A site built from loops rich in glycine and cysteine offers few large side chains to grip, so a binder has to pair with exposed backbone while accommodating scattered charges. That was the problem posed by this bacterial transposase zinc-ribbon domain-containing protein. All structures and binding effects here were computed and would need experimental confirmation.

Target: MSLVRENLLSRLNYTPYCGGECCKVMPRTSFNGSQFQCSSCGWVSRFEPEFIETYISRQEQLRKEQE

Starting antibody Fv: VH: EVQLVESGGGLVQPGGSLRLSCAASGFPFSKFAMNWVRQAPGKGLEWVGEILQKAYSSTTHYAESVKGRFTISRDDSKNSLYLQMNSLKTEDTAVYYCARLSSGIYKINGKYINIAPWGQGTTVTVSS VL: DIVMTQTPLSLSVTPGQPASISCKSSQSVVRGGGYTYLNWVLQKPGQSPQRLIYEVSNRDSGVPDRFSGSGSGTDFTLKISRVEAEDVGVYYCMQSLGDTTFGQGTKLEIK

The predicted pose of the binder on its target:
């Protein structure tokens, strides 16, 4: 499992950087309900659906743990 | 329906100038970097240069072989890409393609874009 | 510039047999965040180039599954499991991490 995938499942509100070639500032993406999207250039991640389901569940668990 | 169409090629003498155009349709042209690539007769592909989208100040980059002689510009209102070629040399003889070379999937205006179109090319011949 | 080196430069293949093309970059084509900007392009005789594979191993729509890409770092491979007559043309690897560069091309012919 890559470092990015590990952080997505263990760190609250962590998102991958934009993978768009022309997006020079490489901003963090935001979750759009199904994938991570760059607001600057429109780049979209390509994680497996089951990984996204795990991500959603882990983020909810992490939110509850912070309460 | 994604299409790139180059025009403006022709025969020109060394030292001359020529302006190529590329008309884009079927995708959100203003949201992407665009490229010129050339192919000399019987040779491989050679990148000429790029122009980024307006969001990145339409910054240009050029191959060393054309720097100072060629200028790339774009007009997003016309979905058009241009290549101004000055001080032409015989080694500039080639078919010139416009292309979107970037990879990846993009969501723009609610649509998913995963395309890398190339035009059909326009021929430039630099000869005495 | 990142130099892309293809081997072989020419292939003559009996129909139904496999083909393999190597592409090596002079430096890593991996961007921060782990994204690899390595593509394969095919130019069929008399045609414009067309992308076959993007980001190392992803086939474009309509590309048959007999085409596969692999590799990492600086060493990449395009494989055709069973060459068919319509596969003839010149295959280029390219990188777009820096200013775009192409390999020299590999001409595939049927013998």
């Amino acid at each position: 499992m890559s470092l990015v995938r590990e952080n997505l499942l263990s760190r609250l509100n962590y998102t991958p950087y934009c993978g768009g070639e022309c997006c020079k500032v490489m901003p963090r993406t935001s979750f759009n309900g199904s994938q991570f999207q760059c607001s600057s250039c429109g780049w979209v991640s390509r994680f497996e659906p089951e990984f996204i389901e795990t991500y959603i569940s882990r983020q909810e668990q992490l939110r509850k743990e912070q309460e | 329906e994604v299409q790139l169409v180059e025009s403006g090629g022709g025969l020109v003498q060394p030292g001359g100038s020529l302006r190529l155009s590329c008309a884009a349709s079927g995708f959100p042209f203003s949201k992407f970097a665009m490229n010129w690539v050339r192919q000399a007769p019987g040779k491989g592909l050679e990148w000429v240069g790029e122009i980024l989208q307006k969001a990145y100040s339409s910054t240009t980059h050029y191959a060393e072989s054309v720097k100072g002689r060629f200028t790339i510009s774009r007009d997003d209102s016309k979905n058009s890409l241009y290549l101004q070629m000055n001080s032409l040399k015989t080694e500039d003889t080639a078919v010139y393609y416009c292309a979107r070379l970037s990879s990846g999937i993009y969501k723009i205006n609610g649509k998913y874009i995963n395309i890398a179109p190339w035009g059909q090319g326009t021929t430039v011949t630099v000869s005495s | 510039d990142i130099v892309m080196t293809q081997t072989p430069l020419s292939l003559s293949v009996t129909p139904g047999q496999p083909a393999s093309i190597s592409c090596k970059s002079s430096q890593s084509v991996v961007r921060g965040g782990g994204y690899t900007y390595l593509n394969w392009v095919l130019q069929k005789p008399g045609q414009s180039p067309q992308r076959l594979i993007y980001e190392v191993s992803n086939r474009d729509s309509g590309v048959p599954d007999r085409f596969s890409g692999s590799g990492s770092g600086t060493d990449f491979t395009l494989k055709i499991s069973r060459v068919e007559a319509e596969d003839v043309g010149v295959y280029y690897c390219m990188q777009s991490l820096g200013d775009t560069t192409f390999g020299q091309g590999t001409k595939l012919e049927i013998k």

Numbering is sequential along each chain. Binder residues are marked VH or VL, and unmarked residues belong to the target. In the starting model, CDR-H3 lay along C41 to R46, CDR-L1 met the loop from Y17 to M26, and CDR-L2 reached R46. Each mutant was compared with its parent, the best design at the time.

## Mutant 1

VH Y56W + VL R31T + VL G32S seemed to hurt predicted binding badly. In the parent, VH Y56 rested against C22 and C23, VL R31 hydrogen-bonded to the G20 and C23 backbone, and VL G32 grazed M26. The mutant could not be placed reliably, and no single mutation could be blamed.

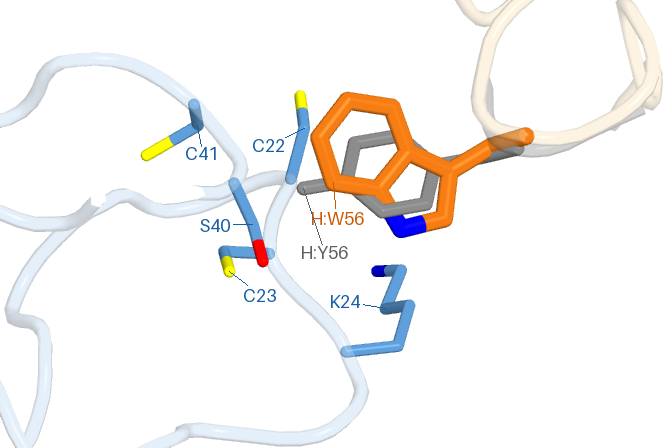
VH Y56W overlaid on the parent's pose near C22, C23 and S40, with the old side chain gray, the new one orange and target residues blue. Dashes in these pictures mark polar contacts in a single prediction; some don't hold up in repeat predictions, and the text doesn't count them.

## Mutant 2

The VL R31F mutant's predicted affinity decreased sharply, and no dependable pose emerged. Phenylalanine might preserve arginine's packing against M26, but its ring cannot donate hydrogen bonds to the G20 and C23 backbone, a likely reason for the loss.

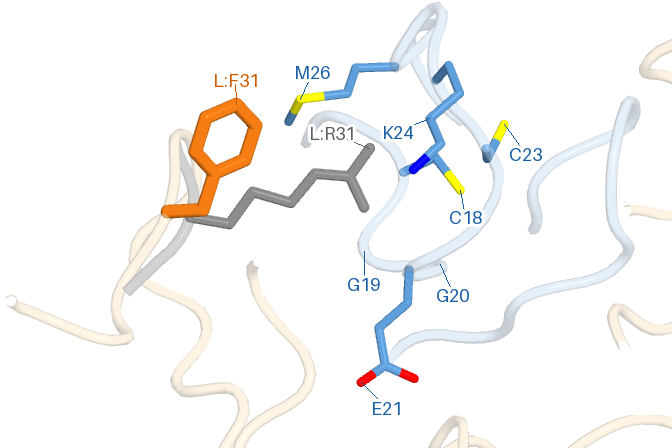
VL R31F overlaid on the parent's pose near G20, C23 and M26.

## Mutant 3

The computed effect of VH S102R + VH I108E + VL Y35W on binding was strongly negative. VL Y35 had hydrogen-bonded to the Y17 backbone and lain against G19 and W43, whereas both VH residues made only glancing contact. Losing the tyrosine hydroxyl or adding charges could have been responsible, but the new contacts were uncertain.

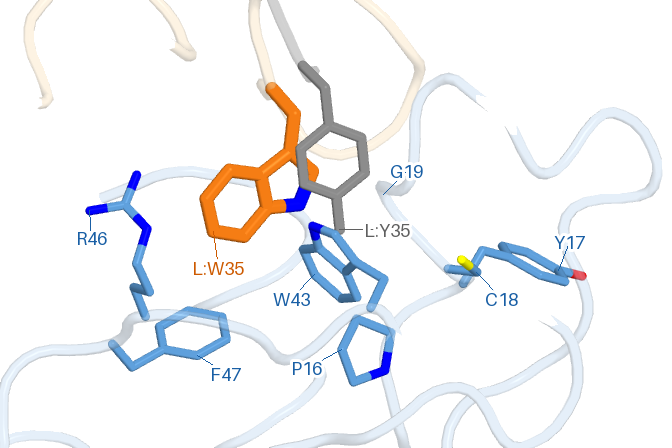
VL Y35W beside Y17, G19 and W43.

## Mutant 4

After VH S102M + VH I108R + VL N58R, modelled binding was greatly reduced, with no credible pose. VL N58 had hydrogen-bonded to R46, so arginine there probably brought like charges together. Methionine may also have crowded E21 and C22, which VH S102 had only skimmed.

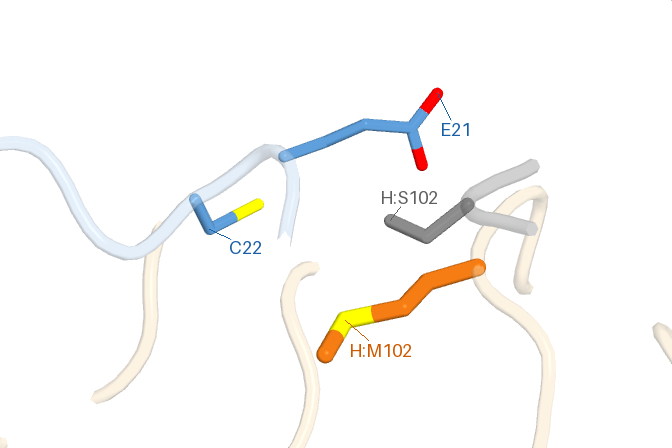
VH S102M overlaid on the parent's pose near E21 and C22.

## Mutant 5

According to the prediction, VH S102I + VH I105V + VH Y106N bound far worse than the parent. VH Y106 had covered G20, C41, G42 and W43, while VH I105 paired with the V44 backbone and leaned on R46. Shrinking both plausibly removed packing, although the mutant's placement was too uncertain to tell.

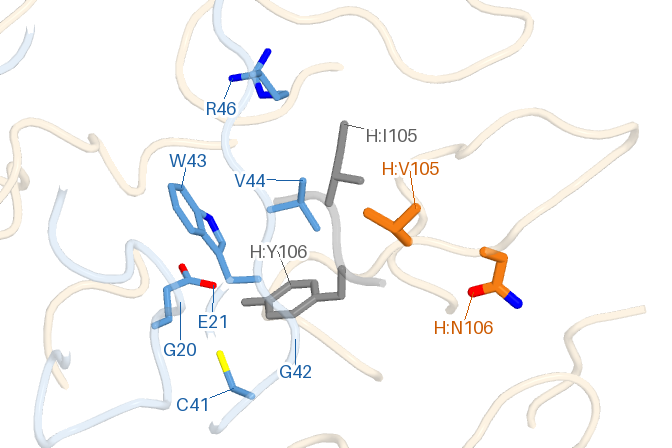
VH Y106N + VH I105V overlaid on the parent's pose near G20, W43, V44 and R46.

## Mutant 6

With VL R31L, affinity was expected to fall steeply, and the model found no convincing arrangement. Like phenylalanine, leucine offered M26 a hydrophobic neighbour without replacing the hydrogen bonds to G20 and C23, suggesting that packing alone was insufficient here.

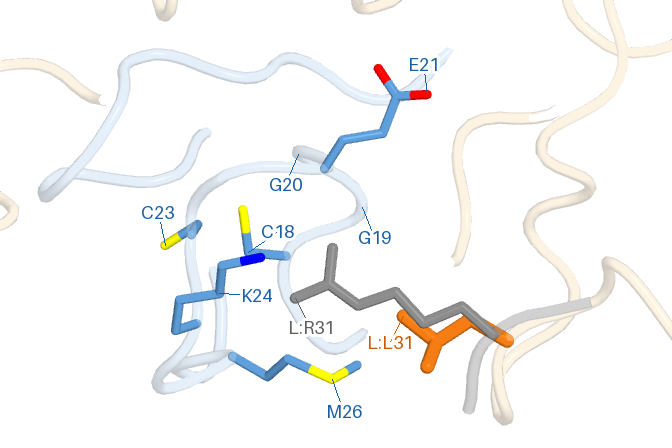
VL R31L overlaid on the parent's pose near G20, C23 and M26.

## Mutant 7

VH S103R + VH K107Q + VL R31S appeared to hurt predicted binding. VL S31 lost arginine's hold on the target, and the pose shifted. VH R103 hydrogen-bonded to the G20 backbone where serine had engaged E21. VH Q107 kept the G42 backbone pairing and added hydrogen bonds to N32 and Q37.

VH E50 gained a salt bridge to K24, but VL Y37 and VL S96 let go of E21. The new contacts apparently did not offset the losses.

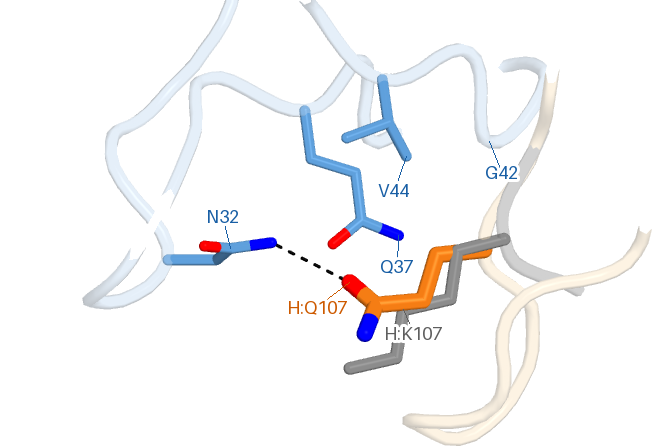
VH K107Q beside N32, Q37 and G42.

## Mutant 8

The VH Y106M mutant's computed affinity dropped markedly, leaving no trustworthy pose. This isolated change suggested that a flexible chain could not replace tyrosine's broad, flat ring against G20, C41, G42 and W43.

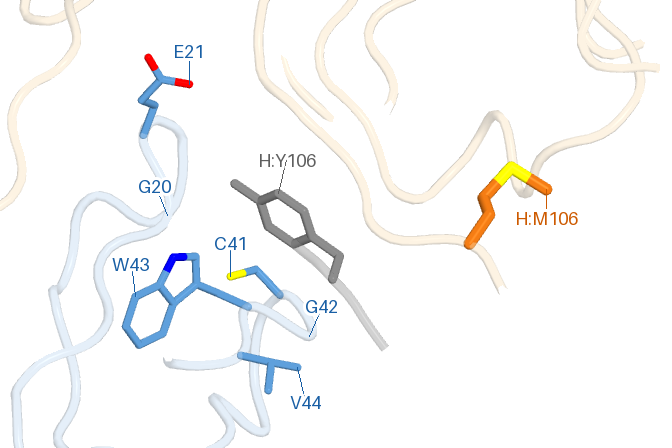
VH Y106M overlaid on the parent's pose near G20, C41, G42 and W43.

## Mutant 9

The predicted effect of VH I105Y + VH Y112V + VL R31L was strongly negative. The VH mutations altered residues that had rested on R46 and V44, respectively, and the new geometry was unresolved. VL R31L had been very damaging alone, so little could be learned about its companions.

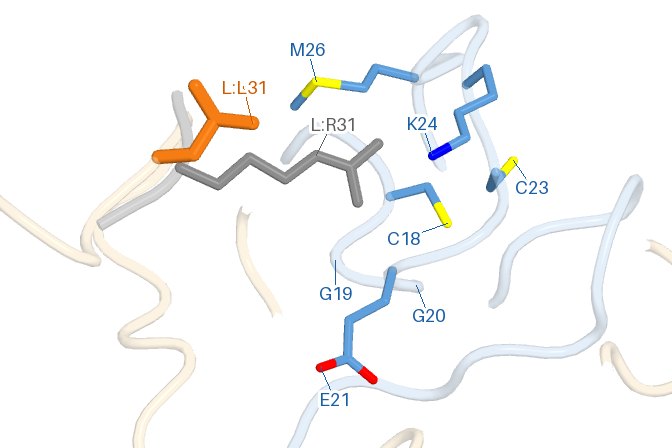
VL R31L from this mutant overlaid on the parent's pose near G20, C23 and M26.

## Mutant 10

Modelled binding after VL G32F + VL Y37K + VL E55W was much reduced. VL Y37 had hydrogen-bonded to the G19 backbone and contacted E21, while VL E55 formed a salt bridge with R46 that tryptophan cannot make. Phenylalanine also added bulk near M26. No reliable pose distinguished these possible costs.

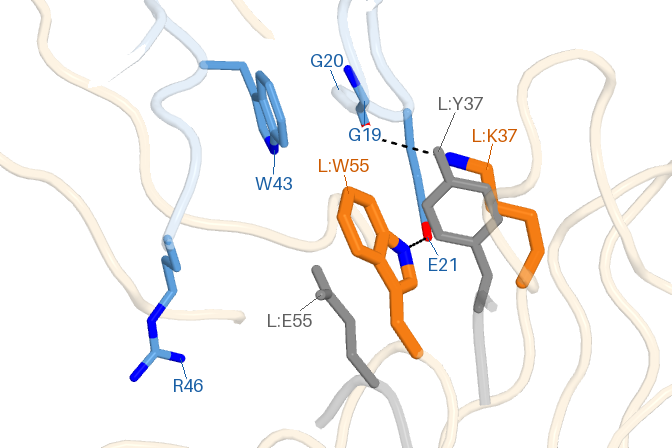
VL Y37K + VL E55W beside G19, E21 and R46.

## Mutant 11

According to the prediction, VH S102G bound about as well as the parent and was not kept. Glycine still brushed E21 but no longer C22, and the hydrogen bond from VL S96 to E21 disappeared. The VH serine's side chain therefore seemed to contribute little.

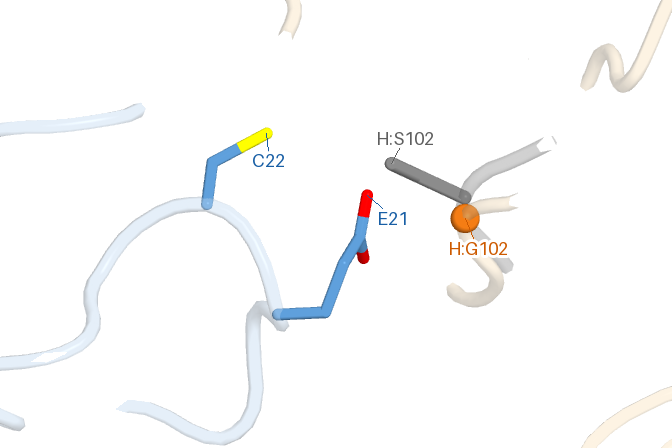
VH S102G beside E21 and C22.

## Mutant 12

With VH K107L, affinity was expected to rise, and this mutant became the parent. Leucine kept lysine's contact with Q37 and its backbone pairing with G42, so the contacts did not explain the gain. A less flexible, uncharged side chain may simply have cost less to bury.

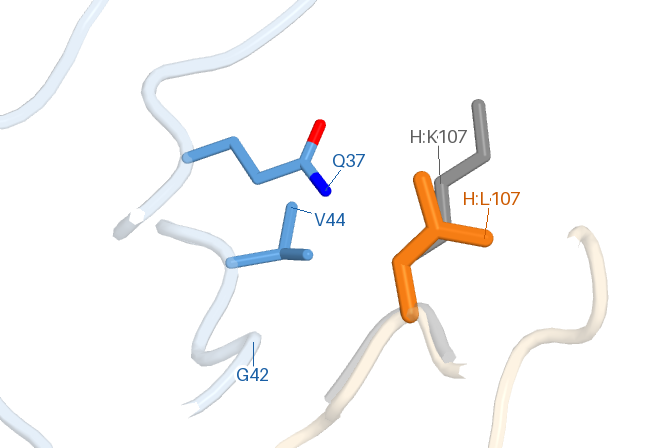
VH K107L beside Q37, G42 and V44.

## Mutant 13

VH S103D + VH I108L + VL G32R seemed to hurt computed binding severely, and the pose became uncertain. VH S103 had made a backbone hydrogen bond with E21, so aspartate may have been repelled by that carboxylate. Neither VH I108, lightly touching C41 and G42, nor VL G32, beside M26, was tested alone.

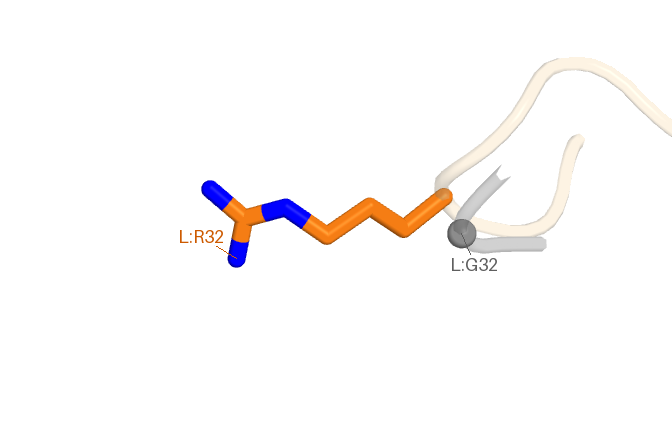
VL G32R overlaid on the parent's pose, with no target residue close enough to draw.

## Mutant 14

Predicted affinity decreased sharply for VH E50D + VL Y35R + VL Y54K, with no dependable placement. Arginine replaced a tyrosine that had bonded to the Y17 backbone and covered C18, G19 and W43. Lysine at framework position VL 54 may also have repelled R46, whereas VH E50 had no stable contact to lose.

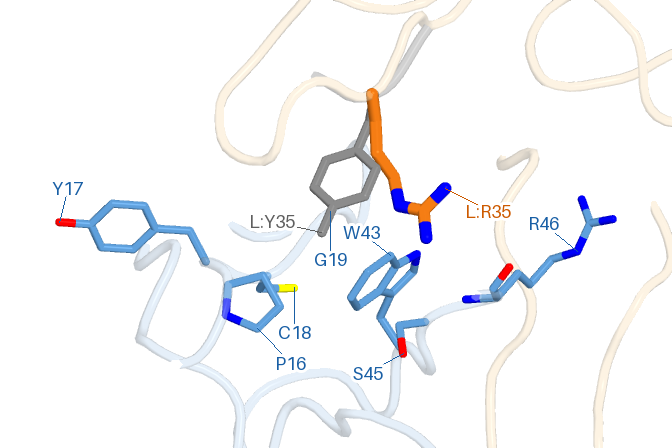
VL Y35R beside Y17, C18, G19 and W43.

## Mutant 15

The computed effect of VH I105L + VL N58D + VL S96R on binding was positive, and all three were carried forward. Hydrogen bonds gave way to salt bridges, from VL D58 to R46 and from VL R96 to E21. VH L105 kept isoleucine's contacts and added packing against V44. VL Y54 settled against R46, while VH L107 lost Q37. Charge complementarity was a plausible cause, though no mutation was isolated.

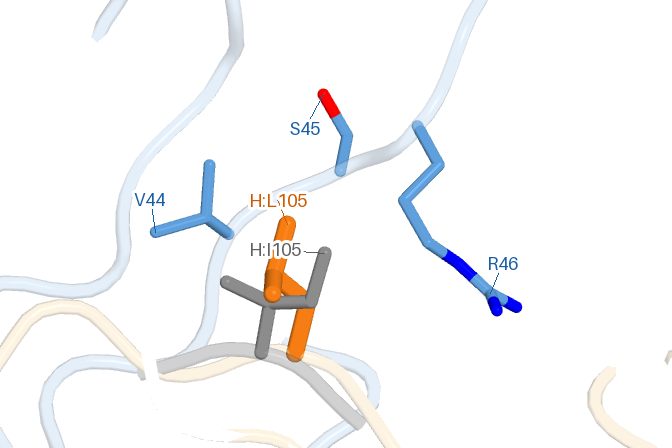
VH I105L beside V44, S45 and R46.

## Mutant 16

After VH Q53N + VH I115D + VL Y37H, predicted binding improved, making this the new parent. VL H37 preserved tyrosine's hydrogen bond to the G19 backbone and its contact with E21. VH N53 grazed S40 and C41 instead of C22, and VH 115 had no lasting contact before or after. The benefit may have been indirect: VH Y56 reached S40, VH Y106 hydrogen-bonded to E21, and VH L107 gained a backbone hydrogen bond with Q37.

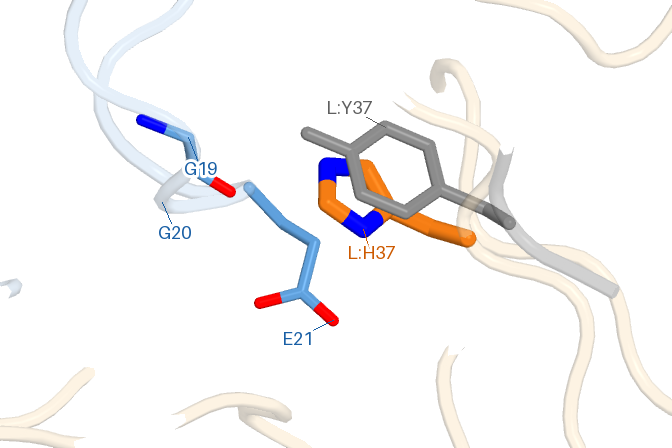
VL Y37H beside G19, G20 and E21.

## The resulting design

The best design combined VH Q53N + VH I105L + VH K107L + VH I115D + VL Y37H + VL N58D + VL S96R and was predicted to bind far better than the start, with a confidently modelled interface.

Final Fv: VH: EVQLVESGGGLVQPGGSLRLSCAASGFPFSKFAMNWVRQAPGKGLEWVGEILNKAYSSTTHYAESVKGRFTISRDDSKNSLYLQMNSLKTEDTAVYYCARLSSGLYLINGKYINDAPWGQGTTVTVSS VL: DIVMTQTPLSLSVTPGQPASISCKSSQSVVRGGGYTHLNWVLQKPGQSPQRLIYEVSDRDSGVPDRFSGSGSGTDFTLKISRVEAEDVGVYYCMQRLGDTTFGQGTKLEIK

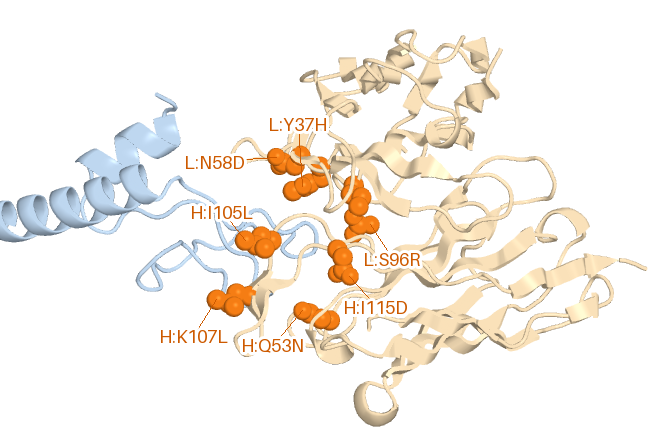
The final complex, with the target pale blue, the binder pale orange and mutated side chains as orange spheres.

The predictions favored hydrogen-bond donors facing the target backbone from Y17 to C23: arginine at VL 31, tyrosine at VL 35, and histidine or tyrosine at VL 37. In CDR-H3 they favored tyrosine at VH 106 against C41 to W43, flanked by leucines whose backbones paired with V44 and G42. The preferred charges complemented the target's, with VL R96 at E21, VL D58 at R46 and VH E50 at K24.

The clearest changes to avoid were hydrophobic replacements for VL R31 and loss of the VH Y106 ring. Bulk at VH 102, replacement of VL Y35, and like charges beside E21 or R46 were also disfavored, though only in combination with other mutations.